# Shaping an antibody against a bacterial nucleotidyltransferase domain

The starting design is an antibody Fv set against a largely helical surface of a bacterial nucleotidyltransferase domain-containing protein.

Target: MMEKPSDVINEFIWEVKSQLGSHIQQIVLFGSYARNDESEGSDIDILLLVDYSDAEIKEIQYSIYDVAFELEMATGKDISPVIINIEQFRYWKDTLPFYRNIKREGVVLHDTKGV

Starting design: VH: EVQLVESGGGLVQPGGSLRLSCAASGFTFDDYNMHWVRKAPGKGLEWVARIFIPSGNTRYADSVKGRFTISADTSKNTAYLQMNSLRAEDTAVYYCSREDEYLSGALDYWGQGTLVTVSS VL: DIQMTQSPSSLSASVGDRVTITCRASQDTRDNFAWYQEKPGKAPKLLIYSASTLYSGVPSRFSGSRSGTDFTLTISSLQPEDFATYYCQQKYGFIITFGQGTKVEIK

This is the structural model for those sequences.
């Protein structure tokens, strides 16, 4: 079976969209894979921007982490999801260093803007 | 029109093998997860296996892991379930079903089912 | 492990009755929850997805709701064609789990 990072990312995206439905607003690749400077052991860093509150994120996050874990077990590729409320991200993206780095280097993989 | 048609069921002895087919039409086969779900006599529905068609990655219920293999042939729009080392408890109607990306894990289309009977 | 506790296992009801079926999930997945109708000799049919969203073509007398990990299917006024077995379903990670079913019978 294929072991390409893009195949693993695409499966992860599909599963996330399936589980979160309209609540997933944007999916953004960041970190070394977004910069094209990844090594063999690099995490695949994926930001999930959702319309859920922090409390609601706590209710769904472990199902998402399980997808990432099972894909790592099957492929050896470590997927590191970060789930953030989209309005929180928009509010802080020019202020907090972590959010600024994602704004600067992120690659949008899925966008339901316009819905 | 979305259609899923299972075939390949029948009578088989314990320890035997059987391959089920699920012919799909009416949708873009490569965009979906395909699943096998079974219903044994007097029992409820039990999820068996899934394949993510774009990459071919598979997952299995613990009850069938190591004995069953789900696969797909995108040129024929067909999913398969290879069942080896069959046991009496594998007797069931086997359904294939489609998981749509937008339905939160729901299985929106199901075939008519094919009966597998494992008996001496 | 991941478990669905569906109740009741069976019930008897008359045409026109309000029927309520419940499932409790062992894992919290909020909206990754569905309800199916199964009639003898037929494949299951999707009724409700995302916990409370009515699937296309399903009569509006069917509704679903969620409170935490407790899920409810309600048929507001039972019709003759609604005598069937109903299953809840959860997806957690890659795992799909079904409840054991509720048979709705004519009284």
């Amino acid at each position: 079976m294929m072991e390409k990072p893009s195949d693993v990312i695409n499966e992860f995206i599909w599963e996330v969209k399936s589980q979160l439905g309209s609540h997933i607003q944007q999916i953004v690749l960041f970190g070394s894979y977004a910069r094209n400077d990844e090594s063999e052991g690099s995490d695949i860093d994926i930001l999930l921007l959702v319309d859920y509150s922090d409390a609601e994120i706590k209710e769904i996050q472990y199902s998402i982490y399980d997808v990432a874990f099972e894909l790592e077990m099957a492929t050896g590729k470590d997927i590191s999801p970060v789930i953030i409320n989209i309005e929180q991200f928009r509010y802080w993206k020019d202020t907090l260093p972590f959010y600024r780095n994602i704004k600067r280097e992120g690659v949008v993989l899925h966008d339901t803007k316009g819905v | 029109e979305v259609q899923l048609v299972e075939s390949g069921g029948g009578l088989v002895q314990p320890g035997g093998s059987l391959r089920l087919s699920c012919a799909a039409s009416g949708f873009t086969f490569d965009d979906y997860n395909m699943h096998w779900v079974r219903k044994a006599p007097g029992k409820g529905l039990e999820w068996v296996a899934r394949i993510f068609i774009p990459s071919g990655n598979t997952r299995y219920a613990d009850s069938v892991k190591g004995r069953f293999t789900i696969s797909a042939d995108t040129s024929k729009n067909t999913a398969y379930l290879q069942m080896n080392s069959l046991r009496a408890e594998d007797t069931a109607v086997y359904y294939c079903s489609r998981e749509d990306e937008y339905l939160s894990g729901a299985l929106d289309y199901w075939g008519q089912g094919t009966l597998v009977t494992v008996s001496s | 492990d991941i478990q669905m506790t569906q109740s009741p296992s069976s019930l008897s009801a008359s045409v026109g009755d309000r029927v309520t079926i419940t499932c409790r999930a062992s894992q919290d997945t909020r909206d990754n929850f569905a309800w199916y109708q199964e009639k003898p000799g037929k494949a299951p049919k999707l009724l409700i997805y995302s916990a409370s969203t009515l699937y296309s073509g399903v009569p509006s007398r069917f509704s679903g709701s969620r409170s935490g990990t407790d899920f409810t299917l309600t048929i507001s006024s039972l019709q003759p064609e609604d005598f069937a077995t109903y299953y809840c379903q959860q997806k957690y990670g890659f795992i799909i789990t079904f409840g054991q079913g509720t048979k709705v019978e004519i009284k």

Numbering runs sequentially along each chain. The heavy chain sits over target E11, W14, E15 and S18, while the light chain spans target E15, Q19 and the helix carrying E56 through L71. All structures and binding effects here are computed predictions, not measurements.

Each candidate is built on and compared with the baseline, the best design so far. Its changes carry forward only if it becomes the new baseline.

## Contacts from CDR-H2, CDR-H3 and CDR-L3

Problem: Heavy-chain S55 hydrogen-bonds to target E11. Heavy-chain E99 lies against target W14, near E15, and hydrogen-bonds to S18. Say what S55F/E99S does to the interaction.

Solution: It is predicted to loosen it greatly, and no reliable pose emerges. Lost hydrogen bonds or crowding by the ring could be responsible.

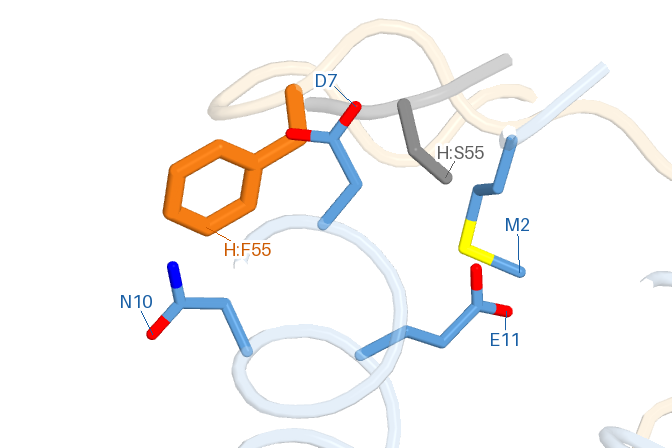
Heavy-chain S55F near target D7, N10 and E11, with the old side chain gray, the new one orange and target residues blue. In every panel, a dashed line is a polar contact in that particular model; only those that persist from model to model count as bonds in the text.

Problem: Heavy-chain F52 rests on target N10, E11 and W14, and heavy-chain S55 bonds to E11. What would you expect from F52G/S55Y?

Solution: Expect much weaker binding, with an uncertain pose. Glycine gives up the ring's packing, and an aromatic at 55 may again fit poorly, but the effects cannot be separated.

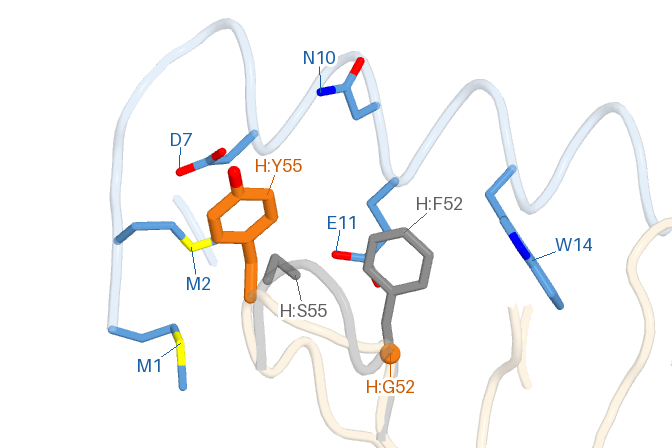
Heavy-chain F52G/S55Y, overlaid on the baseline pose, near target N10, E11 and W14.

Problem: The light-chain G93 backbone hydrogen-bonds to target Q19 and S63. Light-chain F94 nestles against target E15, V67, E70 and L71. What is G93D/F94R likely to do to binding?

Solution: Likely diminish it. R94 forms a salt bridge with target E70 but leaves V67 and L71, while D93 makes no lasting contact. The new charge pair may not repay the lost nonpolar packing and backbone bonds.

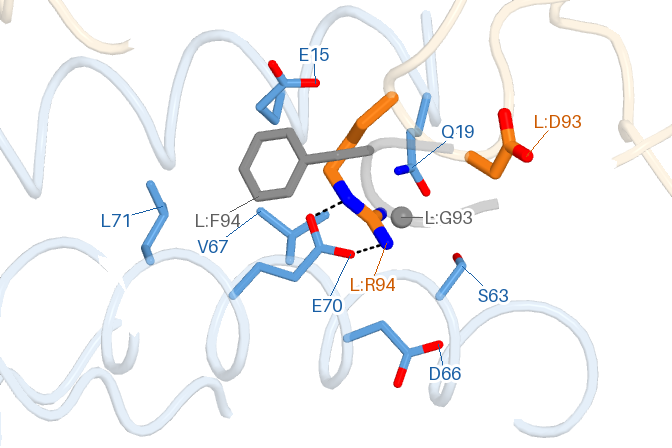
Light-chain G93D/F94R near target Q19, S63, V67, E70 and L71.

## The heavy chain around target W14

Problem: Heavy-chain Y32 grazes target W14. Heavy-chain E101 lies on target W14 and K17, with a salt bridge to K17 and a backbone bond to S18. Does Y32I/E101P leave binding unchanged?

Solution: No, predicted binding goes up, making this the new baseline. I32 still grazes target W14, and P101 keeps only the W14 contact. Heavy-chain D31 gains a bond to target W14, and heavy-chain R59 reaches target E70. The salt bridge appears dispensable, though neither change can claim the gain alone.

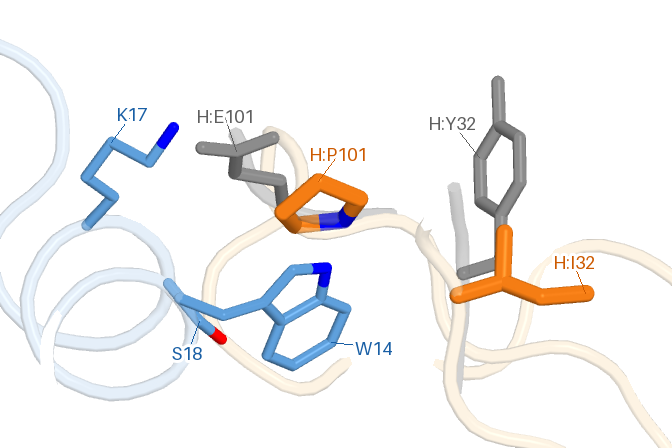
Heavy-chain Y32I/E101P near target W14, K17 and S18.

Problem: Heavy-chain Y102 has no consistent target contact. Is Y102E worth synthesizing for tighter binding?

Solution: Probably not; predicted binding looks unchanged. E102 only brushes target K17, perhaps too loosely for their opposite charges to matter.

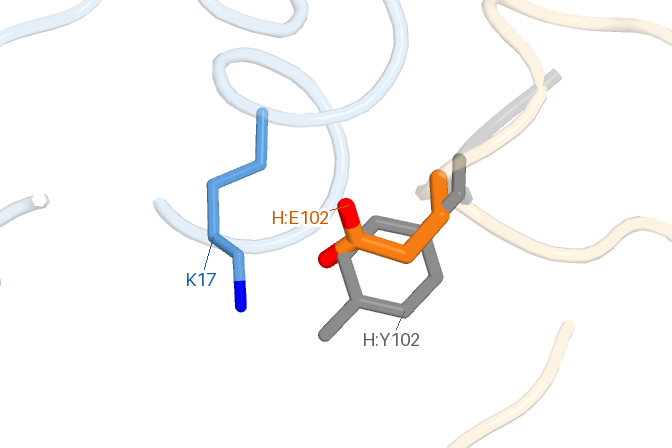
Heavy-chain Y102E near target K17.

Problem: Heavy-chain R59 leans on target E70 and bonds to its backbone. Heavy-chain E99 contacts target W14 and S18, close to the like-charged E15. Say what R59G/E99K does to the interaction.

Solution: It is predicted to loosen it. G59 loses touch with the target, while K99 keeps the W14 and S18 contacts. Heavy-chain N33 and R50 both release target E15, so reversing the charge may disturb its existing partners.

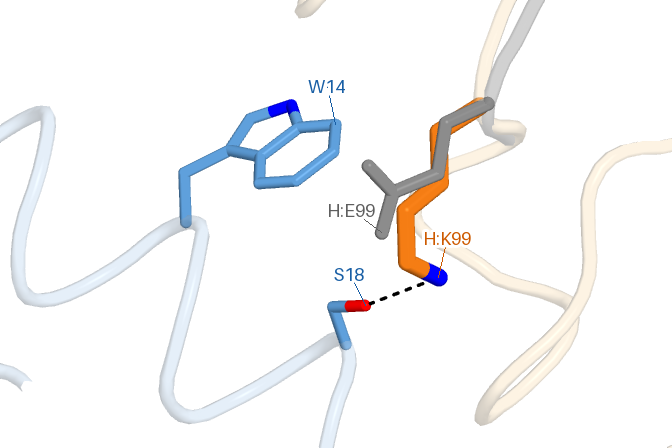
Heavy-chain E99K near target W14 and S18.

Problem: Heavy-chain D100 skims target W14, and heavy-chain P101 packs against it. What would you expect from D100N/P101L?

Solution: Expect stronger binding; this becomes the baseline. N100 lightly touches target W14 and S18, and L101 spreads across W14, K17 and S18. Leucine plausibly suits the indole ring and the lysine's hydrocarbon stem.

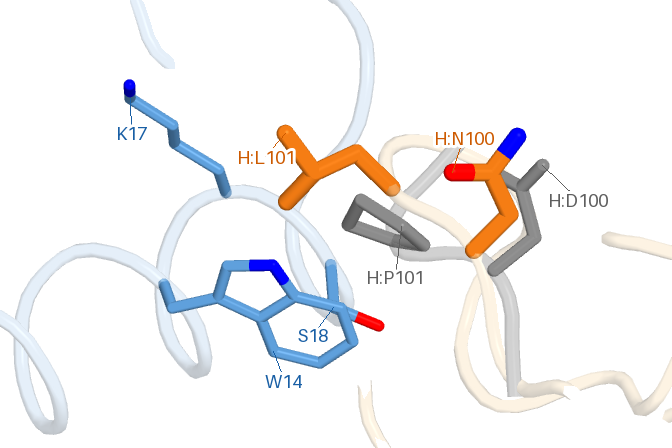
Heavy-chain D100N/P101L near target W14, K17 and S18.

Problem: Heavy-chain L101 covers target W14, K17 and S18. What is L101P likely to do to binding?

Solution: Likely diminish it. Proline keeps target W14 and makes a backbone bond to S18, but no longer packs against K17 or S18. Because N100 stays, this isolates a benefit from leucine, probably its broader coverage.

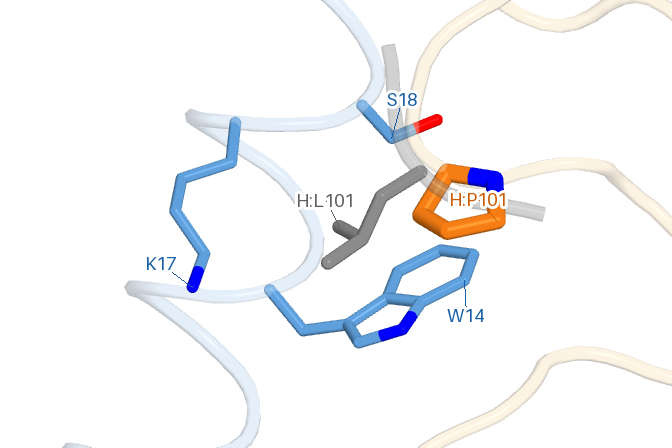
Heavy-chain L101P near target W14, K17 and S18.

Problem: Heavy-chain E99 still contacts target W14 and S18 near E15, and heavy-chain Y102 now rests on target K17. Does E99M/Y102K leave binding unchanged?

Solution: No, predicted binding falls sharply. M99 keeps target W14 but loses the S18 bond, and K102 has no stable contact. E99 may support the surrounding polar network, or K102 may be repelled by target K17.

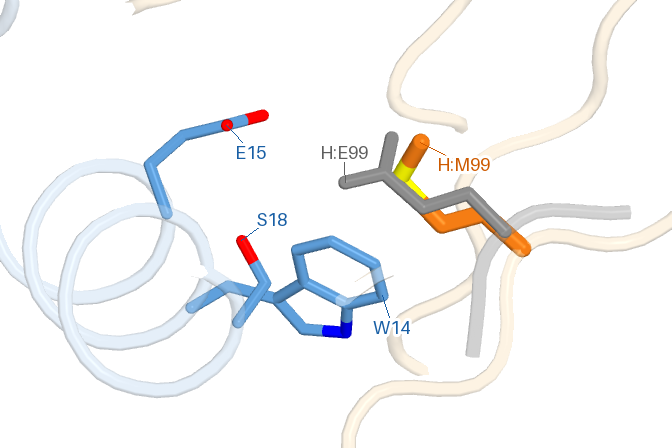
Heavy-chain E99M near target W14, E15 and S18.

## Around target E11, E15 and E59

Problem: Light-chain K91 forms a salt bridge with target E15. Is K91Y worth synthesizing for tighter binding?

Solution: No, it is predicted to bind far worse, with no dependable pose. Tyrosine cannot supply the positive charge that target E15 seems to need, and its ring may crowd the site.

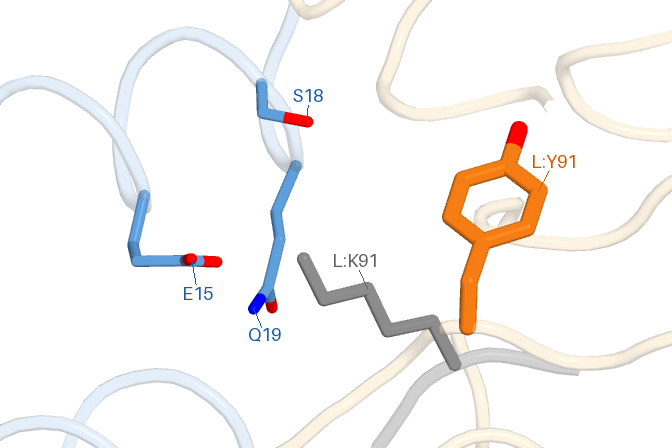
Light-chain K91Y, overlaid on the baseline pose, near target E15, S18 and Q19.

Problem: Heavy-chain I32 makes only glancing contact with target W14. Say what I32W does to the interaction.

Solution: It is predicted to loosen it drastically, leaving the pose uncertain. So slight a contact does not explain this. Tryptophan may distort a loop that accommodates both tyrosine and isoleucine.

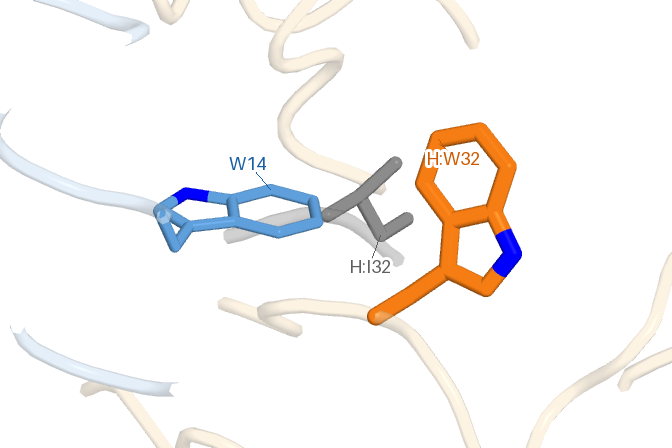
Heavy-chain I32W near target W14.

Problem: Heavy-chain N57 presses against target E11 and hydrogen-bonds to it. What would you expect from N57S?

Solution: Expect stronger binding, and a new baseline. Serine keeps the bond with less bulk, while heavy-chain S55 now meets target D7. The shorter side chain may let the loop settle closer.

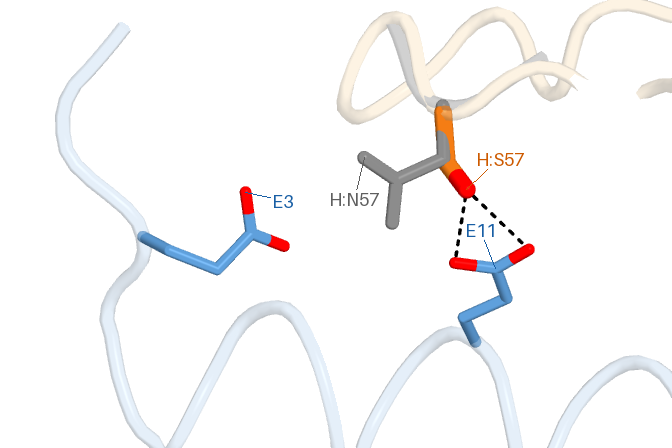
Heavy-chain N57S near target E3 and E11.

Problem: Heavy-chain F52 lies on target E11 and W14. Light-chain D28 sits against the like-charged target E59. What is heavy-chain F52Y/light-chain D28N likely to do to binding?

Solution: Likely enhance it, so both changes join the baseline. Heavy-chain Y52 keeps the packing and adds a hydrogen bond to the backbone of target N10. Light-chain N28 stays against target E59 without the charge repulsion. Either or both could account for the gain.

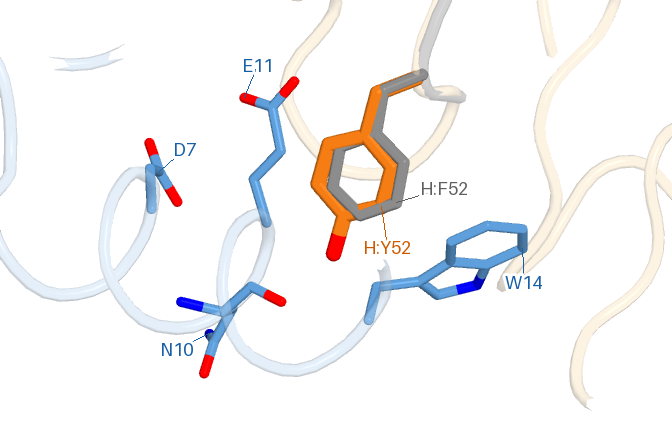
Heavy-chain F52Y near target N10, E11 and W14.

## Target K17 to Q19 and the light-chain loops

Problem: Heavy-chain Y102 rests on target K17. Does Y102W leave binding unchanged?

Solution: Yes, predicted binding is about the same. W102 makes no persistent contact, suggesting, as Y102E does, that this position contributes little.

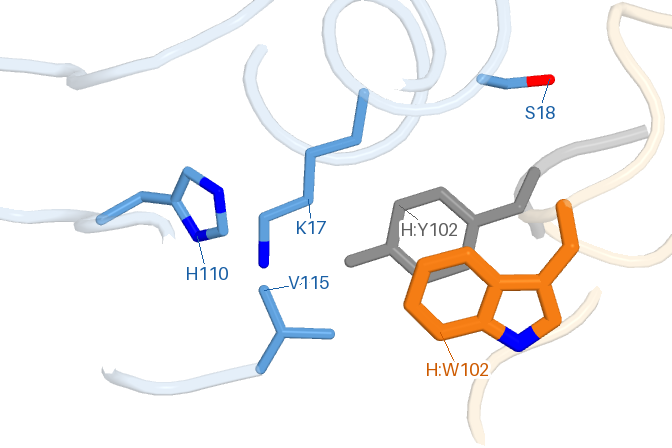
Heavy-chain Y102W near target K17, S18 and H110.

Problem: Light-chain N28 touches target E59, and light-chain N32 packs against and hydrogen-bonds to target Q19. Is N28T/N32S worth synthesizing for tighter binding?

Solution: Probably not; predicted binding holds level. Both replacements only graze their partners. New bonds from heavy-chain S104 and G105 to target S18 may compensate.

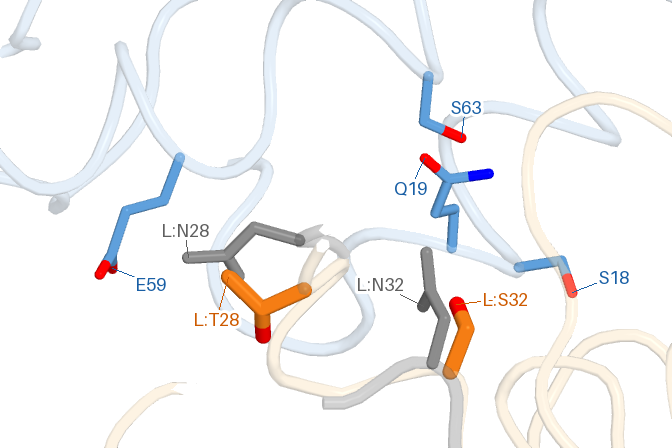
Light-chain N28T/N32S near target Q19 and E59.

Problem: Heavy-chain L103 brushes target S18, and the light-chain G93 backbone bonds to target Q19 and S63. Say what heavy-chain L103V/light-chain G93S does to the interaction.

Solution: Nothing notable; the predicted interaction holds. V103 loses contact, while S93 keeps the backbone bonds and adds bonds to target D66 and V67. Losses elsewhere, including light-chain Y92's packing on target D66, may cancel the gains.

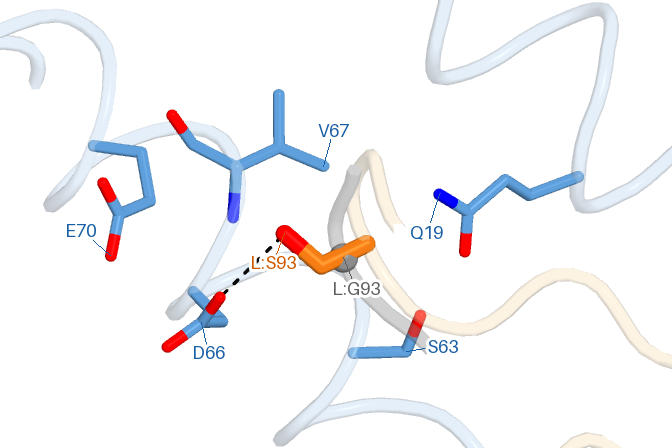
Light-chain G93S near target Q19, S63, D66 and V67.

Problem: Light-chain T29 skims target E59, I60 and S63, and light-chain K91 pairs with target E15. What would you expect from T29S/K91R?

Solution: Expect roughly unchanged binding. S29 makes the same faint contacts and R91 keeps the salt bridge, supporting the idea that positive charge is what matters at 91.

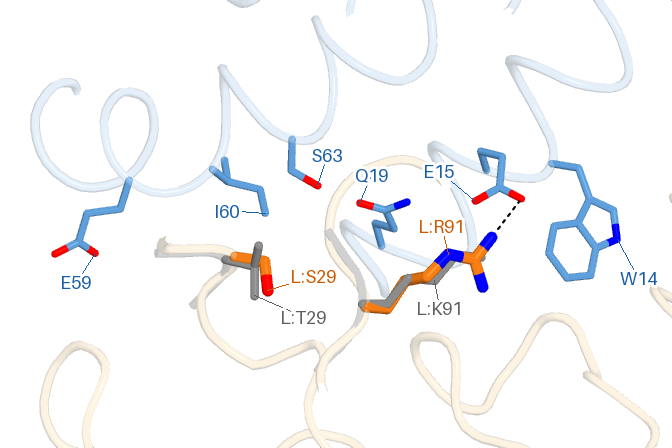
Light-chain T29S/K91R near target E15, E59, I60 and S63.

## The whole interface

The best design carries heavy-chain Y32I/F52Y/N57S/D100N/E101L and light-chain D28N. It is predicted to bind far better than the start, with a confidently modelled interface.

Final design: VH: EVQLVESGGGLVQPGGSLRLSCAASGFTFDDINMHWVRKAPGKGLEWVARIYIPSGSTRYADSVKGRFTISADTSKNTAYLQMNSLRAEDTAVYYCSRENLYLSGALDYWGQGTLVTVSS VL: DIQMTQSPSSLSASVGDRVTITCRASQNTRDNFAWYQEKPGKAPKLLIYSASTLYSGVPSRFSGSRSGTDFTLTISSLQPEDFATYYCQQKYGFIITFGQGTKVEIK

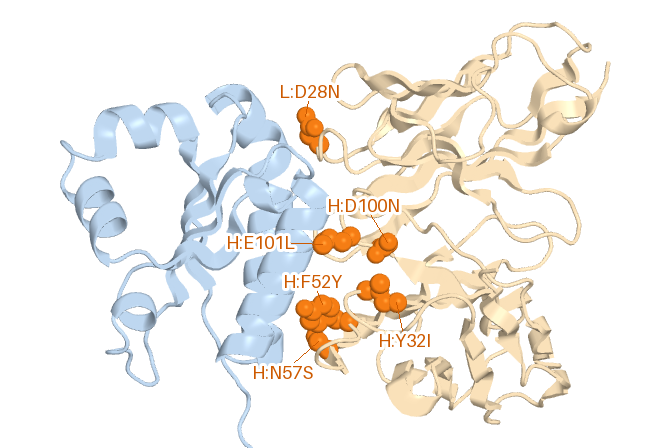
The final complex, with the target pale blue, the binder pale orange and side chains that differ from the start as orange spheres.

The predictions favor nonpolar cover around target W14, with leucine at heavy-chain 101 and an aromatic ring at heavy-chain 52, where tyrosine also reaches the target backbone. Beside target E11, they favor a small hydrogen-bonding residue at heavy-chain 57. Target E15 seems to want lysine or arginine at light-chain 91, alongside heavy-chain N33 and R50.

On the other helix, the favored design keeps light-chain F94 against target V67 and L71, and light-chain R30 paired with target E56 and E59, next to a neutral residue at light-chain 28. Glycine or serine at light-chain 93 preserves the backbone bonds there, while heavy-chain 102 offers little to gain.

The predictions argue against tryptophan at heavy-chain 32, tyrosine at light-chain 91 and trading heavy-chain L101 for proline. Aromatics at heavy-chain 55, charges at light-chain 93 and 94, and replacements for heavy-chain E99 also look risky, although each appears only in paired changes.